# Changing an antibody against a RelE/ParE family toxin

The target is a bacterial RelE/ParE family toxin from a type II toxin-antitoxin system.

Target sequence: MPKLEFTNAALRDYKKLASAMIDRINRSIDGLETNPLPPGHRKFTAEETLYRVRVGDYRIIYDYHDGSDTLTVTRIRHRREVYR

Starting antibody Fv, numbered sequentially along each chain: VH: QVQLQQSGAEVMKPGASVKISCKGTGYDFAYYMMEWVKQRPGHGLERIGEIFPYPSLTNYNEKFRGKATFTADKSSKTAYMQLSSLTSEDSAVYYCARDDKDSDAMDYWGQGTSVTVSS VL: DVLMTQTPLSLPVSLGDQASISCRSSQSVLDDDDEDWLEWYLQKPGQSPKLLIYKASNRFSGVPDRFSGSGSGTDFTLKISRVEAEDLGVYYCFQTDKAPNTFGGGTKLEIK

Folding the sequences together gives this model.
Amino acid sequence: MPKLEFTNAALRDYKKLASAMIDRINRSIDGLETNPLPPGHRKFTAEETLYRVRVGDYRIIYDYHDGSDTLTVTRIRHRREVYR
Amino acid sequence: QVQLQQSGAEVMKPGASVKISCKGTGYDFAYYMMEWVKQRPGHGLERIGEIFPYPSLTNYNEKFRGKATFTADKSSKTAYMQLSSLTSEDSAVYYCARDDKDSDAMDYWGQGTSVTVSS
Amino acid sequence: DVLMTQTPLSLPVSLGDQASISCRSSQSVLDDDDEDWLEWYLQKPGQSPKLLIYKASNRFSGVPDRFSGSGSGTDFTLKISRVEAEDLGVYYCFQTDKAPNTFGGGTKLEIK
Repeated sequence: MPKLEFTNAALRDYKKLASAMIDRINRSIDGLETNPLPPGHRKFTAEETLYRVRVGDYRIIYDYHDGSDTLTVTRIRHRREVYR
Repeated sequence: QVQLQQSGAEVMKPGASVKISCKGTGYDFAYYMMEWVKQRPGHGLERIGEIFPYPSLTNYNEKFRGKATFTADKSSKTAYMQLSSLTSEDSAVYYCARDDKDSDAMDYWGQGTSVTVSS
Repeated sequence: DVLMTQTPLSLPVSLGDQASISCRSSQSVLDDDDEDWLEWYLQKPGQSPKLLIYKASNRFSGVPDRFSGSGSGTDFTLKISRVEAEDLGVYYCFQTDKAPNTFGGGTKLEIK
């Protein structure tokens, strides 16, 4: 299982989550520790190591690649904010 | 009014462990990030890491990984930091501080907990 | 790690003087959204630190307007237009752009 890390930007995004979403976001993040590429994941950018998963109207954006013991959550954004 | 109340001073032997508490009242404790900061005389301030009390999301400065362990109990509104394998370098005042959601900065601080490690 | 260098280490002043404290970072603390993640804290003798400035130039609620922060990237300044007795203590800058988050070494504002 990869070690889960958060960028400062992701921590700031996390601190602003509505309380109704926190449990769902946490379950999705916990799931990434056991399966870094779950059903419904998509590459977020042209870079092959950035991925996203959906949780309601939110997207968890993370960096993960082969040979790494680390999965890094880089952003947790509302879907309207992801395309800005 | 927001208050962060820390546990009292500790005098410890080298090699022991100590657990410092920080009780947060006057706000929704479970949903604010809690920071831990070390202050040694002559060495200024060092940020140790942080915990989001629910669901106990932790992030450590790598320098303190294995030295410090954060936990939190949302029902008692208390965050904890355990320091292990104490040495004289761990003698310091330790602060808890919460992050303000608007500024993303440490707006309220505990009163500090002095840890003295002596042989 | 981002090294935060404050100058001067000690700043003796008379009450009513203007004071200026410098903080320089070894790497830019300006993020991809053009925000400078730089904070200023004051620790008065025997007290916990208190937030003064966040995001380089924003005064925290309740902080007097004689405090102003400026700068961007790697060079930051805290100014106090008229020093009062309650302003004495040690000032720290703090960056939160790049982990690990790091403090400056401190600047002691003291009476001549």

Nothing here is measured: every structure and outcome is a computer prediction.

## Heavy N59->Q

Heavy N59, in CDR-H2, rests against the target's L11. Incorporating this change is predicted to leave affinity about the same, so the parent sequence stays. The longer glutamine keeps the L11 contact and hydrogen bonds to the target's F6 backbone, with no apparent benefit.

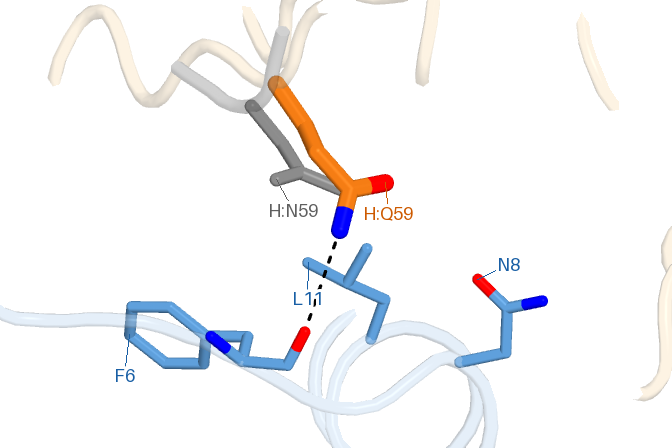
Heavy N59->Q near target F6, N8 and L11, with the old side chain gray, the new one orange and target residues blue. Only one of the repeated predictions is pictured each time, with dashes for its possible hydrogen bonds; the discussion ignores those that don't recur across predictions.

## Heavy N59->L / heavy D104->Q / light K98->N

Heavy N59 touches target L11, and light K98 grazes N8. Heavy D104, in CDR-H3, lies against the target's R12 and forms salt bridges with K15 and K16.

Predicted affinity falls, and the parent sequence is kept. The model cannot place this mutant reliably. Losing the salt bridges may contribute, but the three changes cannot be separated.

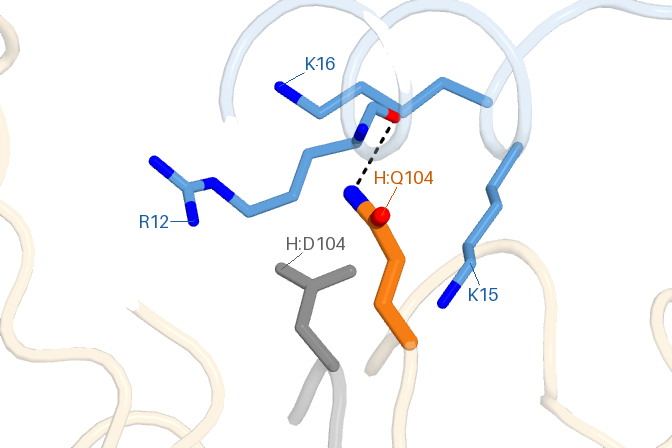
Heavy D104->Q with target R12, K15 and K16.

## Light D33->E

Light D33, in CDR-L1, only brushes the target's R75. My read of the prediction is a gain in affinity, and this mutant becomes the parent sequence.

Glutamate carries the same charge farther out, which could suit a nearby arginine. Yet it still only brushes R75, and heavy Y54 loses contact with target I22, so the contacts don't explain the gain.

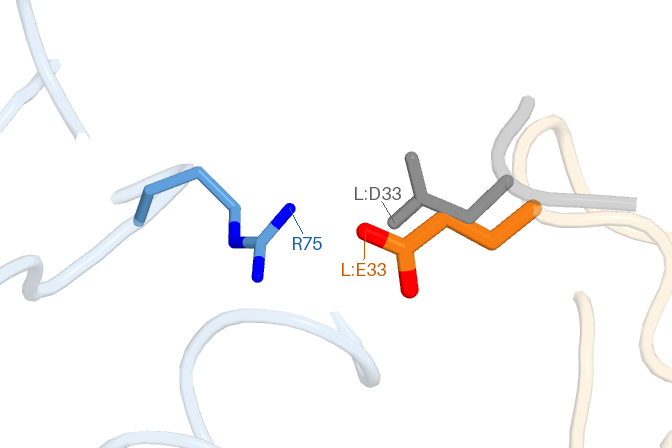
Light D33->E beside target R75.

## Heavy F52->M / heavy D99->L / light W37->A / light D97->S

Heavy F52 sits against target Y14 and K15, and heavy D99 pairs with K15's charge. Light W37 leans on the target's R12, while light D97 skims N8.

Modeling suggests a large loss of affinity, so the changes are dropped. No dependable pose emerges. Removing two aromatic side chains and a salt bridge together may strip too much from this target helix.

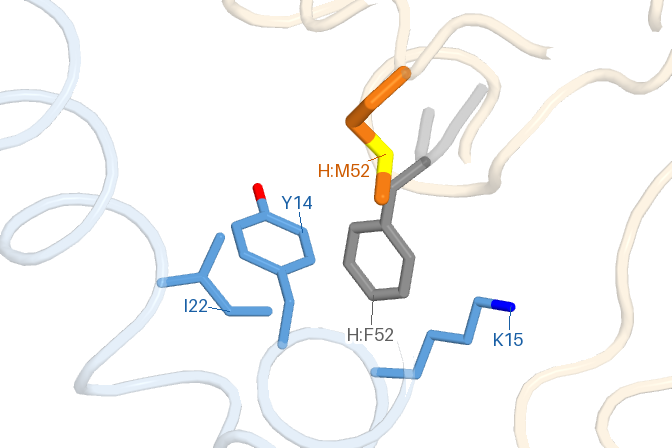
Heavy F52->M with target Y14, K15 and I22.

## Heavy D99->N

Heavy D99, in CDR-H3, makes a salt bridge with the target's K15. This change is expected to make the antibody bind worse, and the parent sequence stands.

Asparagine has a similar shape but no charge, and offers K15 a hydrogen bond instead. Heavy D104 also loses its bridge to target K16. In these surroundings, weaker charge pairing is the likely cost.

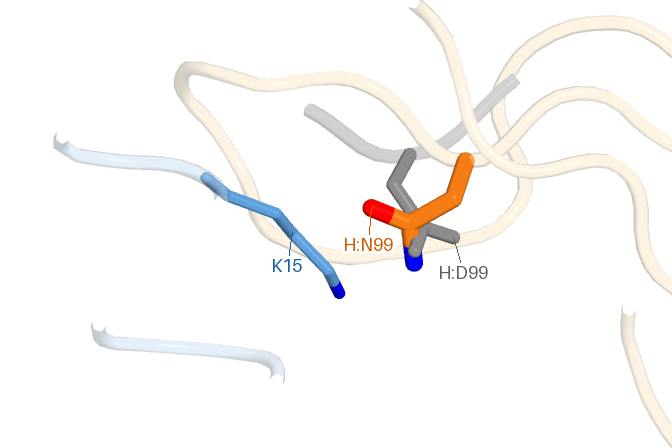
Heavy D99->N beside target K15.

## Heavy L57->Y / heavy N59->V / light D97->N

Heavy L57, in CDR-H2, nestles against target F6 and Y14. Heavy N59 touches L11, and light D97 skims N8. Incorporating these changes makes little difference to computed affinity, so they are not kept.

The tyrosine additionally reaches the target's L4 and I29, and hydrogen bonds to D30 and the N26 backbone. The valine meets F6 and L11, while light N97 stays peripheral. More contacts do not necessarily make a better design.

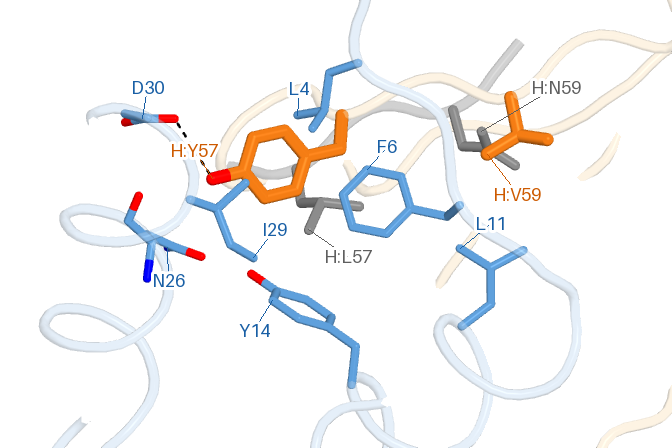
Heavy L57->Y / heavy N59->V among target L4, F6, L11, Y14, N26, I29 and D30.

## Heavy P55->S / heavy D104->F / light N101->S

Heavy P55, in CDR-H2, touches target I22 and N26. Heavy D104 contacts R12 and bridges to K15 and K16, and light N101, in CDR-L3, hydrogen bonds to N8.

Predicted affinity improves greatly, and this is the new parent sequence. Heavy S55 hydrogen bonds to the target's Y14, and light S101 keeps the bond to N8. Heavy F104 lies across R12, K15 and K16, while heavy E35 and E50 pick up salt bridges to K15. Heavy Y54 regains target I22.

Lysine and arginine have long hydrocarbon stems, so a ring can plausibly cover them while other residues meet the charge. Still, the credit belongs to the three changes together.

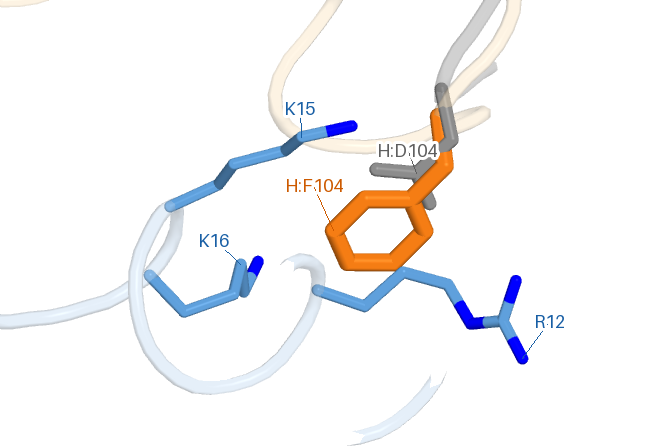
Heavy D104->F with target R12, K15 and K16.

## Heavy M33->H

Heavy M33, in CDR-H1, rests on the target's K15. My read of the model is no real difference in affinity, and the parent sequence is unchanged. Histidine touches both Y14 and K15, but heavy D99 no longer presses against K15, so the effects may cancel.

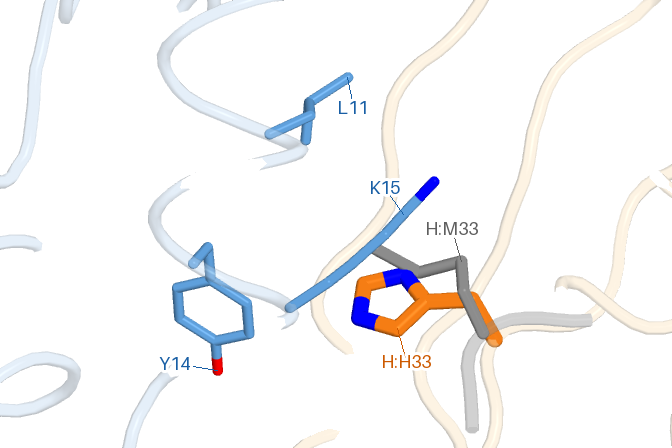
Heavy M33->H near target L11, Y14 and K15.

## Heavy M33->H / heavy F52->S / heavy D99->N / light T96->S

Heavy M33 and D99 both contact target K15, the latter through a salt bridge. Heavy F52 now lies against Y14 and I22, and the backbone of light T96 hydrogen bonds to N8 and R12.

Modeling suggests a gain in affinity, and all four changes enter the parent sequence. Heavy H33 meets the target's Y14 and K15, N99 hydrogen bonds to K15, and S52 has no lasting contact. Light S96 preserves the backbone bonds. Heavy Y54 gains target S19, while heavy E35 loses its bridge to K15.

Heavy D99->N was unfavorable alone in an earlier parent. It may be tolerated here because heavy E50 now supplies K15 with a negative partner.

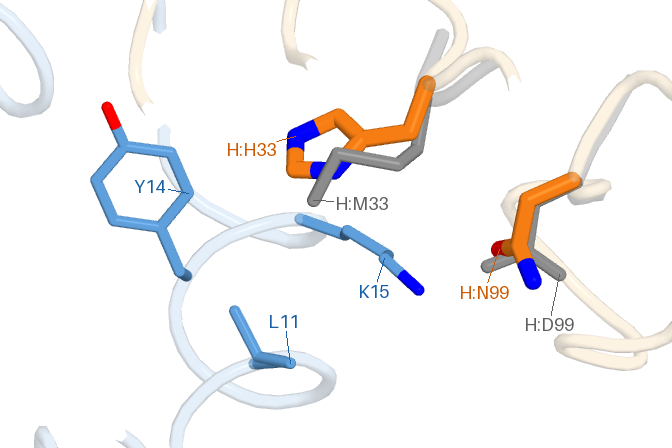
Heavy M33->H / heavy D99->N with target L11, Y14 and K15.

## Heavy Y54->T / heavy S55->G / heavy N99->S / light S101->A

Heavy Y54, in CDR-H2, covers target S19, I22 and D23 and hydrogen bonds to D23. Heavy S55, heavy N99 and light S101 hydrogen bond to the target's Y14, K15 and N8, respectively.

These changes are expected to make binding far worse, and they are discarded. Heavy T54 and G55 lose steady contact, and light A101 only grazes target N8, though heavy S99 still bonds to K15. The smaller side chains probably give up more than new contacts with target N26 and R84 can repay.

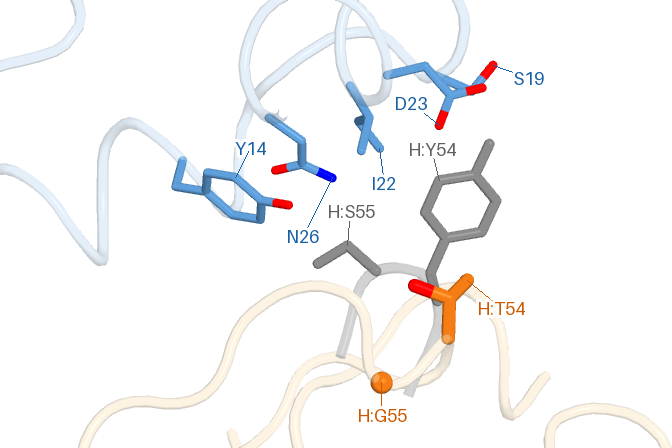
Heavy Y54->T / heavy S55->G with target Y14, S19, I22, D23 and N26.

## Heavy E50->D / light W37->A / light S101->A

Heavy E50 bridges to target K15, light W37 leans on R12, and light S101 bonds to N8. Incorporating these changes is predicted to reduce affinity sharply, so the parent sequence stays.

The pose becomes uncertain. A shorter acid may struggle to reach K15, and alanine can replace neither a ring nor a hydroxyl.

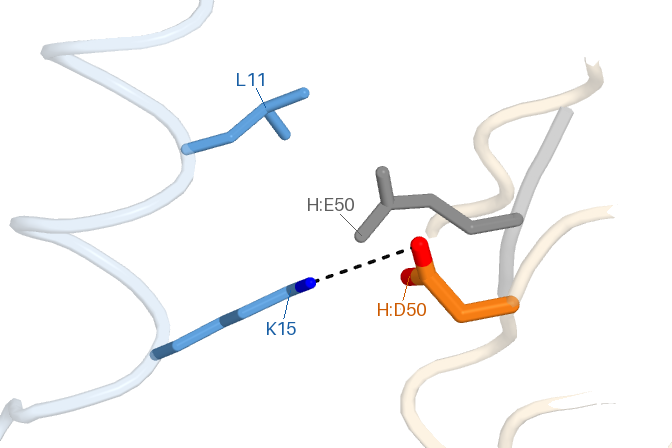
Heavy E50->D near target L11 and K15.

## Heavy Y54->I / heavy N59->M / light S96->N

Heavy Y54 spans target S19, I22 and D23, heavy N59 touches L11, and light S96 holds N8 and R12 through its backbone. Computed affinity is lower than for the parent sequence, which is retained.

Methionine spreads over the target's E5, F6 and L11, and light N96 keeps the backbone bonds. Isoleucine, however, only skims I22 and cannot hydrogen bond to D23, making it the likeliest cause.

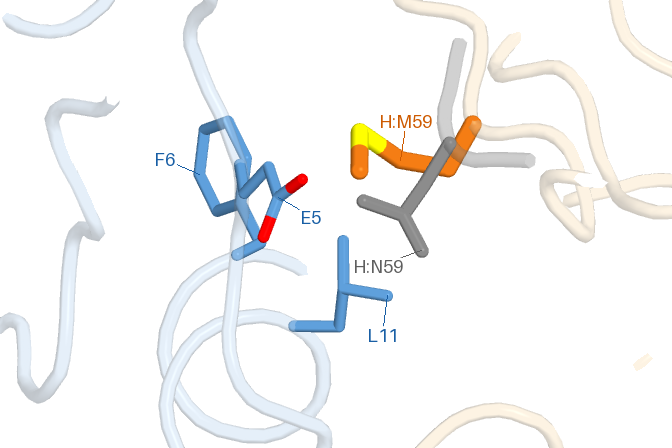
Heavy N59->M with target E5, F6 and L11.

## Heavy S52->D / heavy F104->D / light E33->D / light W37->R

Heavy S52 has no stable contact, while heavy F104 covers target R12, K15 and K16. Light E33 now bridges to R77, and light W37 leans on R12.

My read of the prediction is a loss of affinity, so nothing carries forward. Heavy D52 bonds to the target's Y14, and heavy D104 bridges to R12 and K15. But light D33 loses target R77, and light R37 puts a positive charge beside R12. The new salt bridges apparently cannot offset these costs and the missing rings.

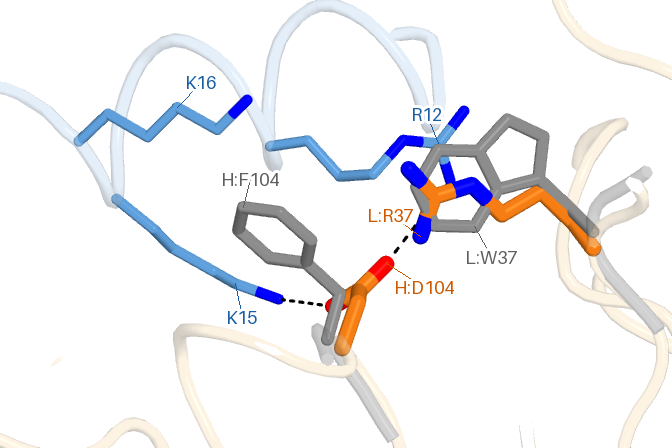
Heavy F104->D / light W37->R with target R12, K15 and K16.

## Heavy Y54->N / heavy F104->Y / light S96->R

Heavy Y54 lies over target S19, I22 and D23, and heavy F104 over R12, K15 and K16. Light S96 makes backbone bonds to N8 and R12.

Modeling suggests a steep loss of affinity, and the mutant is set aside. With no trustworthy pose, the cause is unclear. Losing the ring at heavy 54 and adding an arginine near target R12 are both candidates.

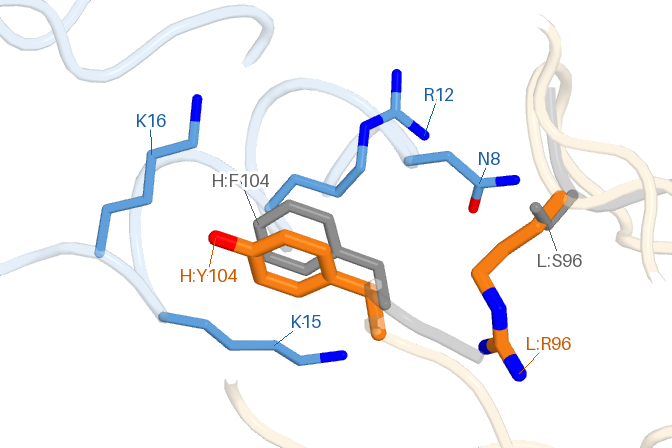
Heavy F104->Y / light S96->R with target N8, R12, K15 and K16.

## Heavy Y54->D / light W37->H / light S96->Y / light A99->S

Heavy Y54 hydrogen bonds to target D23 and touches S19 and I22. Light W37 and S96 both engage R12, S96 also bonds to N8, and light A99 brushes N8.

This mutant is expected to bind far worse, leaving the parent sequence in place. Light H37 and Y96 both contact the target's R12, and light S99 bonds to N8, though the backbone bond from light 96 to N8 is gone. Heavy D54 sits near the target's equally negative D23, probably trading a snug fit for repulsion.

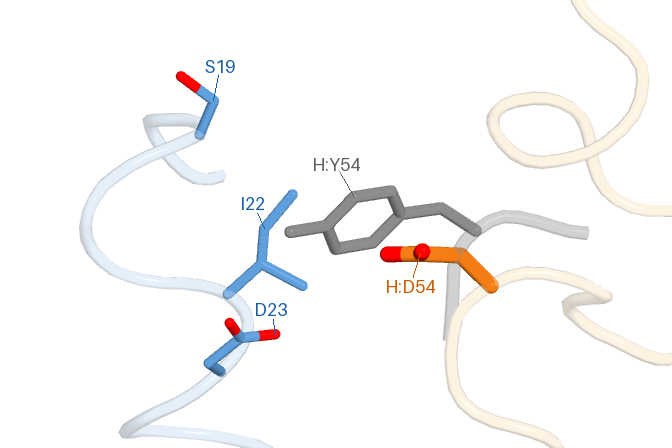
Heavy Y54->D near target S19, I22 and D23.

## Heavy Y54->N / heavy L57->V / light W37->F

Heavy Y54 covers target S19, I22 and D23, heavy L57 meets F6 and Y14, and light W37 meets R12. Incorporating these changes greatly reduces predicted affinity, and they are not adopted.

Valine and phenylalanine keep their predecessors' partners, whereas heavy N54 only grazes target I22. That points toward the missing tyrosine, although all three side chains shrink.

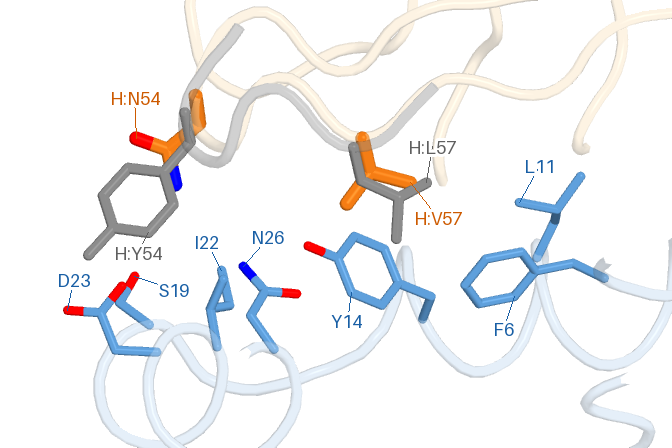
Heavy L57->V / heavy Y54->N with target F6, L11, Y14, S19, I22, D23 and N26.

## Heavy E50->R / heavy S52->K / heavy Y54->D

Heavy E50 pairs with target K15, heavy S52 makes no steady contact, and heavy Y54 spans S19, I22 and D23. Computed affinity drops far below that of the parent sequence, which stays.

The model finds no convincing placement. Charge repulsion is a reasonable guess, since the changes would put a positive group near the target's K15 and a negative one near D23.

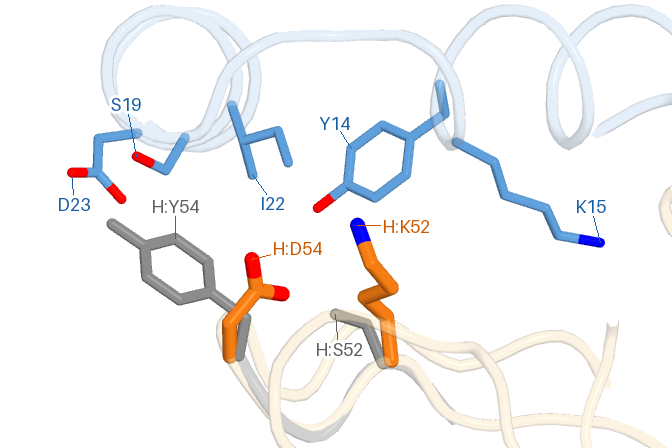
Heavy Y54->D / heavy S52->K, laid onto the parent's pose, with target Y14, K15, S19, I22 and D23.

## Heavy Y54->T / light S96->T / light S101->G

Heavy Y54 rests on target S19, I22 and D23. Light S96 bonds to N8 and R12 through its backbone, and light S101 bonds to N8.

My read of the model is a large loss of affinity, so the parent sequence holds. The pose is again unreliable. Threonine at light 96 served in earlier parents, so suspicion falls more on the lost tyrosine and the lost hydroxyl at light 101.

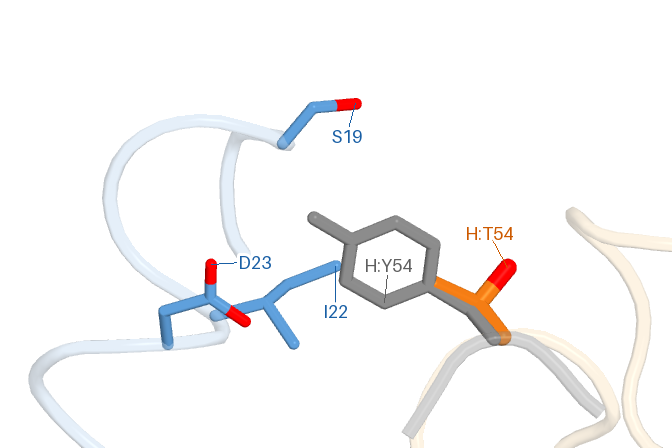
Heavy Y54->T near target S19, I22 and D23.

## The final design

The best design carries heavy M33->H / F52->S / P55->S / D99->N / D104->F and light D33->E / T96->S / N101->S. It is predicted to bind far better than the starting antibody, with a confidently modelled interface.

Final sequence: VH: QVQLQQSGAEVMKPGASVKISCKGTGYDFAYYHMEWVKQRPGHGLERIGEISPYSSLTNYNEKFRGKATFTADKSSKTAYMQLSSLTSEDSAVYYCARNDKDSFAMDYWGQGTSVTVSS VL: DVLMTQTPLSLPVSLGDQASISCRSSQSVLDDEDEDWLEWYLQKPGQSPKLLIYKASNRFSGVPDRFSGSGSGTDFTLKISRVEAEDLGVYYCFQSDKAPSTFGGGTKLEIK

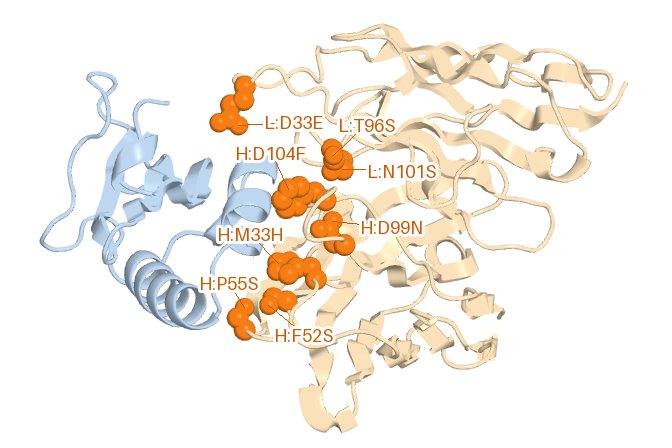
The final complex, with the target pale blue, the antibody pale orange and side chains that differ from the start as orange spheres.

## What this target wants from a binder

The predictions favor aromatic cover for the target's basic helical patch, with heavy F104 across R12, K15 and K16 and light W37 against R12. Target K15 also takes an acidic partner, heavy E50, along with heavy H33 and a hydrogen bond from heavy N99.

Over target S19, I22 and D23, they favor tyrosine at heavy 54, which offers both a broad ring and a hydrogen bond. Every mutant replacing it or light W37 fares worse, though each carries other changes too.

Small polar residues suit the hydrogen bonding sites: heavy S55 for target Y14, light S101 for N8, and the backbone of light S96 for N8 and R12. Glutamate at light 33 is favored over aspartate and reaches target R77 in the final design. Heavy L57 and N59 cover the target's hydrophobic F6, Y14 and L11, where extra contacts bring no predicted gain.

The predictions argue against shrinking the rings at heavy 54 and light 37, placing positive charge near target R12 or K15, and placing negative charge near target D23.